# Nanobody design against an importin N-terminal domain protein

The target was an importin N-terminal domain-containing protein from Rotaria, possibly a single domain of it. Its binding site comprised a flexible-looking, acidic N-terminal region and neighbouring helices with both polar and hydrophobic side chains. All structures and outcomes here were computed, and none was measured.

Target sequence: MESSSDLRSMIEQTLTMIITPDQQLIEKGQTQLQALELLDTYALALTEISIDNKRDISIRQLAGVLLRKYVSKHWTKDIENFIEPEVPEQVCR

Starting nanobody: EVQLQESGGGLVQAGGSLRLSCAASGSTFGIDPMGWYRQAPGKQREVVAVIFSSGTTLYVDSVKGRFTISRDNAKNTVYLQMNSLKPEDTAVYYCNVQFEGNIPLFEWGKGTLVTVSS

Predicted complex (target, then binder):
């Protein structure tokens, strides 16, 4: 399942696990989310969830937090990759 | 209920290769995605590679170009070919299935130990 709506549904169910007051469900959801983070449409899906006013506020807020974490993490990786290129010349962003 | 069985771990020297297998059995209709995680001593379990039934594959950066995940959908079996192994790859490797249809699963395999010596 890799369609945009299927991915969004998987992410929403995973976020629901994370906000449940059950440590085993929280840990499982966080671990499952690691795999979904690898999809190139992950940030788009989080954005769509975070702005969908038909979703529960707790899910929207968590999607927003995760989106900010994702952007910060990948911004740092992009800077490191760019500064240490396979070409010997250094390029700053 | 889905059951997962990993195999193929062992001791190998740096630069070597191993192939892991994981068979899913039980009620396996609609399971997707399947994947591999690993846990080094004292560390949290982290994703390594994921494969969807469509054939889409995803990898963490640290294993790209060295590891290859593949899947036999008819057998509900996932494989991880690990080449150019490094001591940093030493961990217990766990197989996972995330969903059966739209229902999140909570099942992991028992894990298989991979030890890479320098």
């Amino acid at each position: 399942m890799e369609s945009s709506s299927d991915l969004r549904s998987m992410i929403e169910q995973t976020l629901t696990m994370i906000i449940t007051p059950d440590q085993q469900l929280i840990e499982k959801g966080q671990t499952q989310l690691q795999a979904l983070e690898l999809l190139d449409t992950y940030a788009l899906a989080l954005t769509e969830i975070s702005i969908d006013n038909k979703r529960d506020i707790s899910i929207r807020q968590l999607a927003g937090v995760l989106l900010r974490k994702y952007v910060s993490k990948h911004w740092t990786k992009d800077i490191e990759n760019f500064i240490e290129p396979e070409v010997p010349e250094q390029v700053c962003r | 209920e889905v059951q997962l069985q990993e195999s193929g771990g062992g001791l190998v020297q740096a630069g070597g290769s191993l192939r892991l297998s994981c068979a899913a059995s039980g009620s396996t209709f609609g399971i997707d995605p399947m994947g591999w995680y690993r846990q080094a001593p004292g560390k949290q379990r982290e994703v390594v590679a994921v494969i969807f039934s469509s054939g889409t594959t995803l990898y963490v950066d640290s294993v790209k170009g060295r590891f290859t995940i593949s899947r036999d959908n008819a057998k509900n079996t996932v494989y991880l070919q690990m080449n150019s192994l490094k001591p940093e790859d030493t961990a217990v490797y766990y197989c996972n299935v995330q969903f059966e249809g739209n229902i999140p699963l909570f099942e992991w395999g028992k894990g298989t130990l991979v030890t890479v010596s320098s």

Numbering runs sequentially along each chain and follows no antibody scheme. In the starting model, the binder's framework lay against target T31, Q34, A35 and L38, its CDR2 loop met E2, L38 and L39, and its CDR3 loop reached M10, Q13, M17, K28 and Q32. Each candidate added substitutions to the best design so far, the incumbent, and was compared with it.

## S54->L and L58->N

In CDR2, S54 hydrogen-bonded to target E2, and L58 rested against target L38 and L39. For predicted binding, the substitutions were detrimental, and the starting design stayed. The candidate could not be placed reliably. Leucine removed a hydroxyl beside an acid, while asparagine put an amide against hydrophobic residues, so either could have been costly.

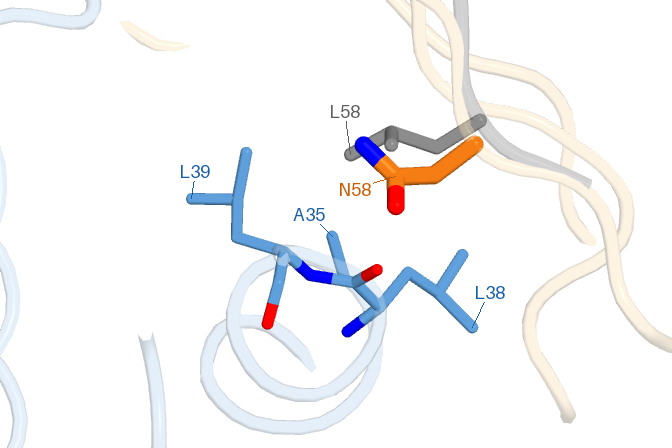
L58->N overlaid on the earlier pose near target A35, L38 and L39, with the old side chain gray, the new one orange and target residues blue. The close-ups each come from a single predicted structure, whose polar contacts are dashed; the text counts only contacts that most of the models share.

## L58->W and F99->W

Binder L58 covered the target's leucine pair, and F99 in CDR3 lay against target M10 and Q13. The resulting binder was predicted to be much looser than the incumbent, with no dependable binding geometry. Both positions remained hydrophobic, which suggested that tryptophan's bulk was the difficulty at one or both.

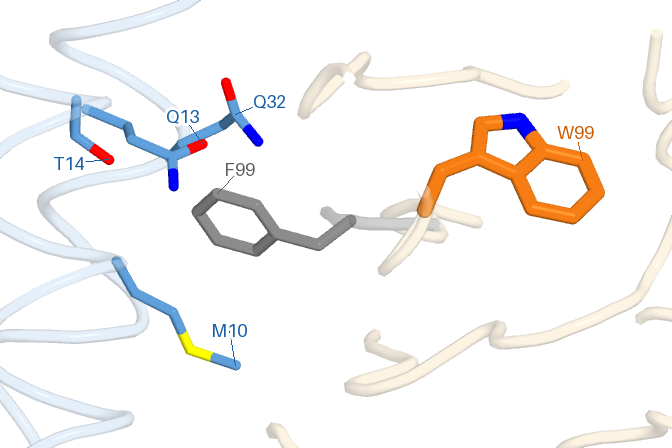
F99->W overlaid on the earlier pose near target M10, Q13, T14 and Q32.

## F52->L and Q98->R

F52 in CDR2 contacted target L39, while Q98 in CDR3 lay against target Q32 and hydrogen-bonded to it through its backbone. Modelled association was strongly disfavored relative to the incumbent, and the pose was uncertain. A long, charged arginine may have fitted poorly against the target helix, though the smaller residue at 52 could also have mattered.

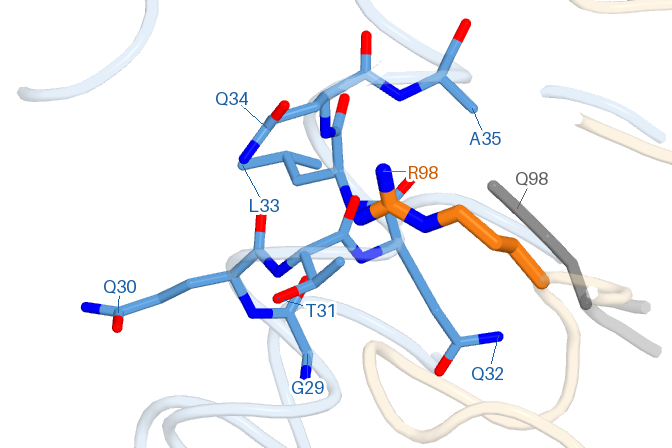
Q98->R overlaid on the earlier pose beside target residues G29 to A35.

## Q98->R and L105->Q

Both CDR3 residues met target Q32, Q98 closely and L105 only marginally. The variant lost a great deal of predicted affinity and was discarded. No trustworthy complex emerged. A second loss with R98 increased suspicion of that arginine without isolating it.

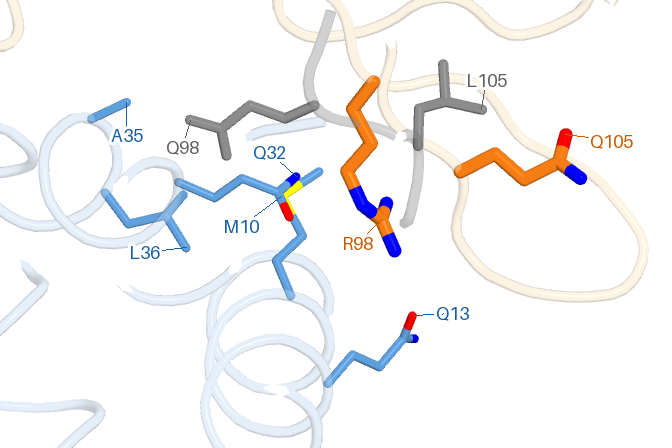
Q98->R and L105->Q overlaid on the earlier pose near target M10, Q13, Q32, A35 and L36.

## T56->D and L105->I

T56 in CDR2 hydrogen-bonded to target E2, and binder L105 grazed target Q32. As far as computed binding went, the pair was detrimental. The pose was unresolved, but aspartate would have replaced a hydrogen-bond donor with a negative charge beside a glutamate, making repulsion plausible.

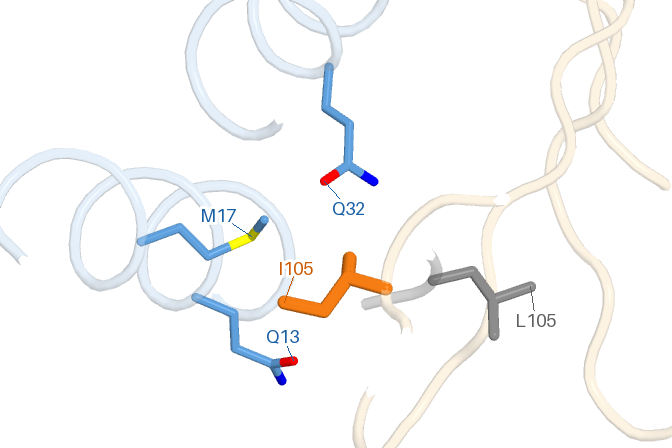
L105->I overlaid on the earlier pose near target Q13, M17 and Q32.

## F52->L and S53->R

Binder F52 contacted target L39, whereas its neighbour S53 had no consistent partner. This candidate was predicted to bind more tightly and became the incumbent.

L52 now lay against target E2, and the backbone of R53 hydrogen-bonded to that residue. Binder F99 gained contact with target Q32, although the hydrogen bonds from S54's side chain to E2 and from Q98's backbone to Q32 disappeared. Positive charge may have suited the acidic N-terminus, even without a salt bridge. Evidently L52, earlier paired with R98, could be accommodated.

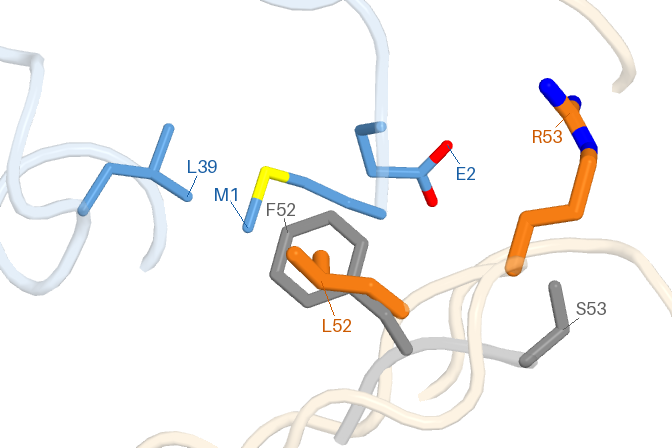
F52->L and S53->R with target M1, E2 and L39.

## L58->F and F106->E

Binder L58 still covered target L38 and L39, while F106 in CDR3 lay across target K28, T31 and Q32. Predicted association was strongly disfavored, and no reliable pose resulted. Glutamate could in principle pair with K28, but it gave up a broad nonpolar face. Phenylalanine may also have been the wrong shape at 58.

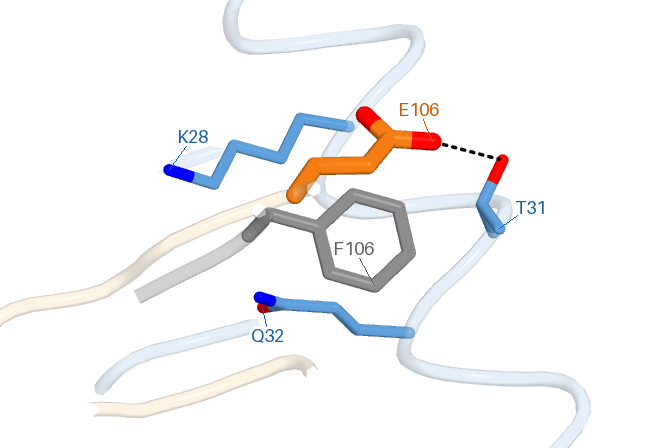
F106->E with target K28, T31 and Q32.

## L58->T and F99->D

Binder L58 met the target's leucine pair, and F99 now contacted target M10, Q32 and L36. The variant suffered a large loss of computed affinity, leaving its placement unclear. Both substitutions shortened hydrophobic side chains and added polarity, and burying aspartate against methionine and leucine would probably have been especially costly.

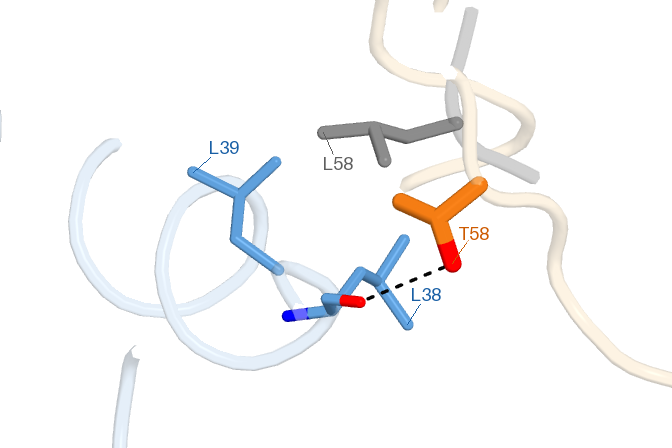
L58->T with target L38 and L39.

## Q98->R and F106->M

Binder Q98 contacted and hydrogen-bonded to target Q32, and F106 spanned target K28, T31 and Q32. For predicted binding, the pair was highly detrimental, with no well-defined complex. R98 had now accompanied large losses with three different partners, although flexible methionine might also have been a poor substitute for a flat ring.

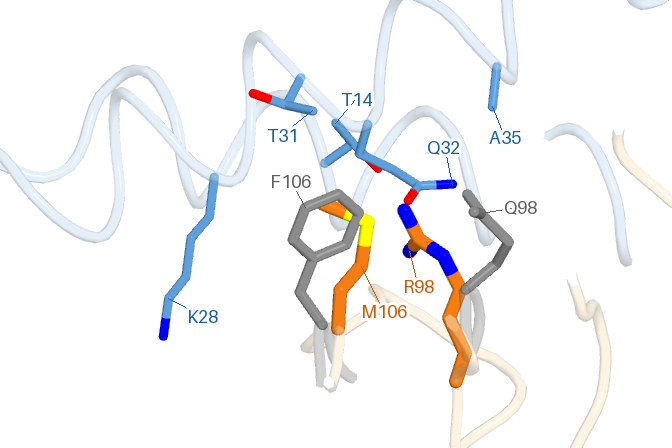
Q98->R and F106->M overlaid on the earlier pose near target K28, T31, Q32 and A35.

## R53->G and F106->R

The backbone of binder R53 bonded to target E2, while F106 rested on the helix bearing target K28. This binder was expected to be much looser than the incumbent, and its pose was unreliable. Glycine may have made CDR2 too flexible while removing a useful charge, and R106 may have been repelled by K28.

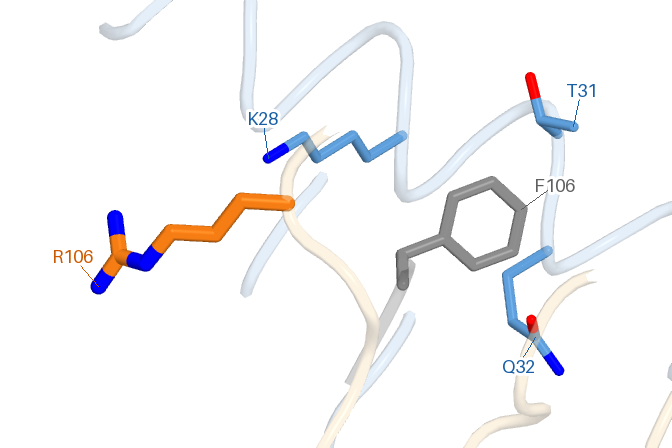
F106->R overlaid on the earlier pose near target K28, T31 and Q32.

## S54->K and N102->K

Binder S54 touched target M1 and bonded to E2 through its backbone. N102 in CDR3 only skimmed target D6, S9 and Q13. Modelled association was strongly favored, and the candidate became the incumbent.

K54 formed a salt bridge with target D6, lay along M1 and E2, kept the backbone bond to E2 and added a backbone-to-backbone bond with M1. Binder L52 gained contact with target M10, and T56 bonded more extensively to E2. K102 had no consistent partner, so K54's reach and charge offered the likelier explanation, though the two were not separated.

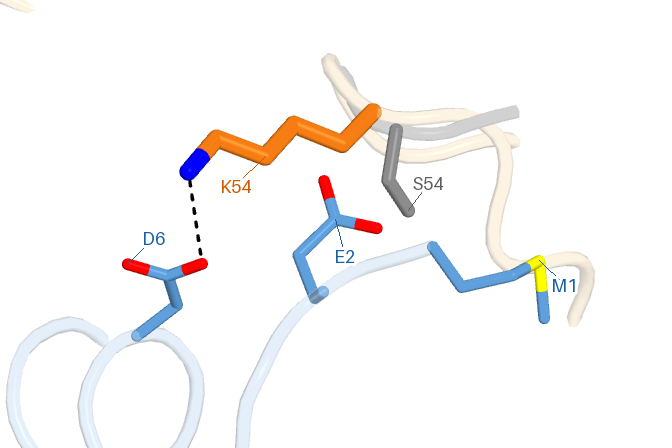
S54->K with target M1, E2 and D6, the old binder overlaid on the new pose.

## T56->V and Y59->D

Binder T56 touched target M1 and hydrogen-bonded to both the side chain and backbone of E2. Nearby Y59 brushed target L38. The variant lost much of its predicted affinity and had no convincing pose. Valine resembles threonine in shape but lacks its hydroxyl, suggesting that hydrogen bonding mattered here. The acid introduced near L38 could also have contributed.

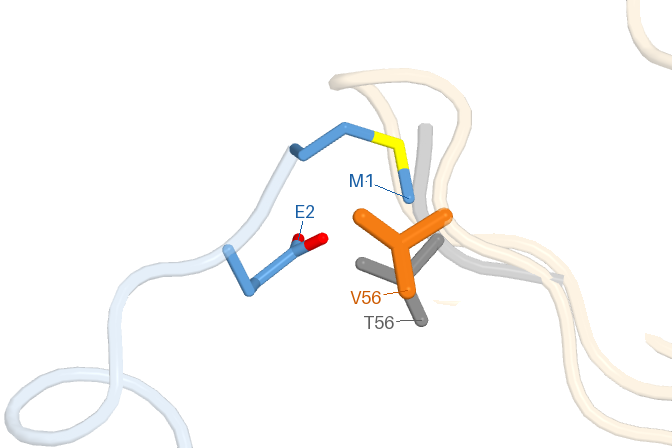
T56->V overlaid on the earlier pose near target M1 and E2.

## L52->I and L105->M

Binder L52 contacted target E2 and M10, and the backbone of L105 bonded to target K28. For computed binding, these conservative substitutions were highly detrimental, and the complex was poorly defined. The contacts offered no clear explanation, although isoleucine's branch near the backbone might have disturbed CDR2.

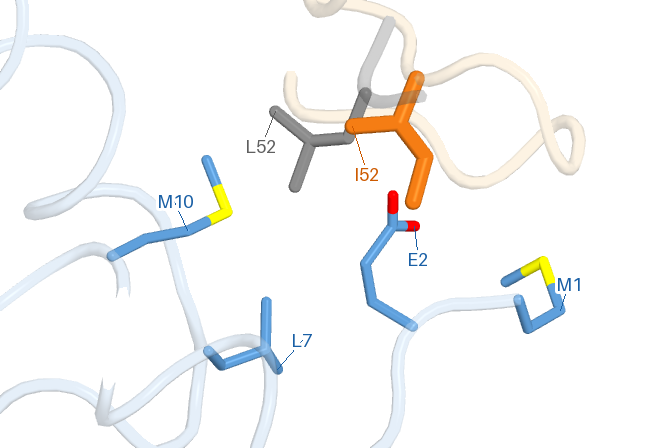
L52->I overlaid on the earlier pose near target M1, E2, L7 and M10.

## K54->R and Q98->L

Binder K54 engaged target M1, E2 and D6, while Q98 by now scarcely reached target Q32. The candidate was predicted to be a tighter binder and replaced the incumbent.

R54 kept the D6 salt bridge and the contacts with M1 and E2, though not the backbone bond with M1. L98 settled against target Q32. Binder Y37 and R45 renewed contacts with target Q34, and V97 gained a backbone bond to target K28. Binder V47 lost contact with target A35, and T56 lost its backbone-mediated bonds to E2. A compact, uncharged leucine may have seated CDR3 better than arginine could, but the credit could not be divided between 54 and 98.

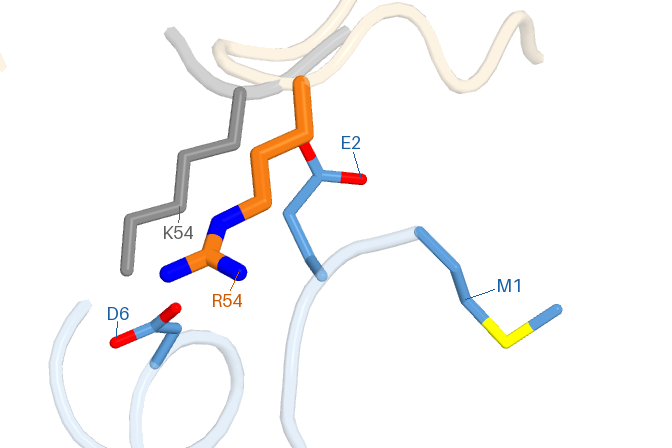
K54->R with target M1, E2 and D6.

## L52->F and L105->A

Binder L52 lay against target E2, and L105 made only glancing contact with target K28. Predicted association was strongly disfavored relative to the incumbent.

The restored F52 touched target E2, M10 and L39, and binder I103 reached target M17 and L25, while A105 had no lasting contact. However, R53 lost its bond to E2, and R54 lost both M1 and the D6 salt bridge. The larger ring may have displaced CDR2, trading valuable polar interactions for extra packing, though A105 could have shifted the binder too.

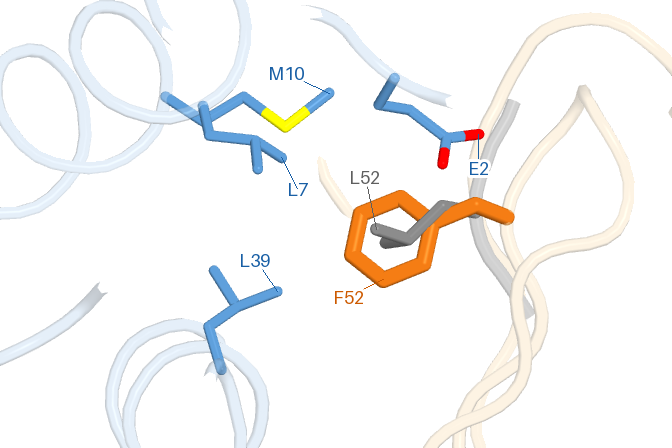
L52->F with target E2, L7, M10 and L39.

## R54->S and T56->Q

Binder R54 contacted target M1 and E2 and paired with D6, while T56 hydrogen-bonded to E2. The variant showed a large drop in predicted affinity and was set aside.

S54 still touched M1 and bonded to E2, but the salt bridge was gone, and Q56 found no stable partner. In CDR3, L98 lost contact with target Q32, and F99 and E100 lost backbone bonds to target Q32 and Q13, respectively. Weakening the hold on the N-terminus apparently loosened the other loop as well.

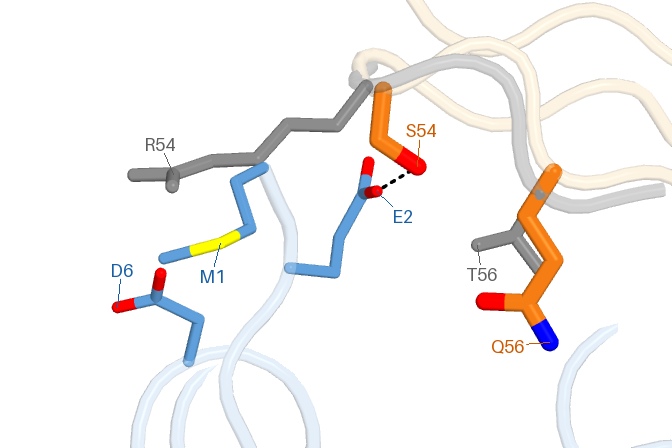
R54->S and T56->Q with target M1, E2 and D6.

## G55->S and G101->N

Binder G55 in CDR2 and G101 in CDR3 lay at the fringes of target E2 and Q13, respectively. The substitutions were roughly neutral for predicted binding, so the incumbent stayed. S55 remained peripheral. N101 gained a hydrogen bond to Q13, but binder V97 lost its backbone bond to target K28, and these changes may have cancelled.

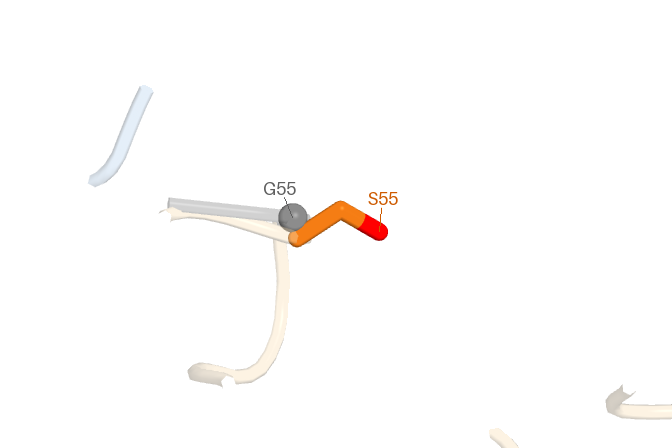
G55->S, with no target residue close enough to be drawn.

## The final design and what the predictions favored

The best design was the candidate that introduced K54->R and Q98->L. Relative to the start, it carried F52->L, S53->R, S54->R, Q98->L and N102->K. It had a confidently modelled interface and was predicted to bind far better.

Final nanobody: EVQLQESGGGLVQAGGSLRLSCAASGSTFGIDPMGWYRQAPGKQREVVAVILRRGTTLYVDSVKGRFTISRDNAKNTVYLQMNSLKPEDTAVYYCNVLFEGKIPLFEWGKGTLVTVSS

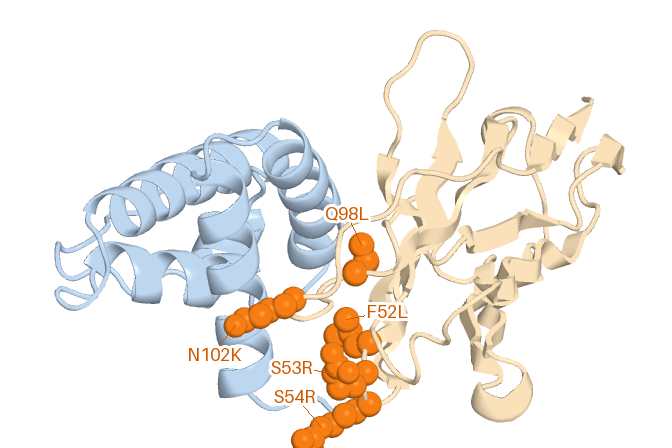
The final complex, with the target pale blue, the binder pale orange and side chains that differ from the start as orange spheres.

At the target's acidic N-terminus, the predictions favored a long, positive side chain at binder position 54 to reach D6, a small hydrogen-bond donor at 56 for E2, and leucine at 52 beside R53.

Along the helices, they favored binder L58 against target L38 and L39, L98 against Q32, and F99 against M10, Q32 and L36. Binder E100 added a salt bridge to target K28. The framework residues Y37, R45, V47 and W108, together with V50 in CDR2, covered target T31, Q34, A35 and L38, but were never varied.

The predictions argued against arginine at 98, removing the positive charge at 54, and replacing T56, L58 or F99. Every candidate altering L105 or F106 also fared worse, although neither was among the final model's main contacts. Because substitutions always came in pairs, these preferences remained inferences about individual positions.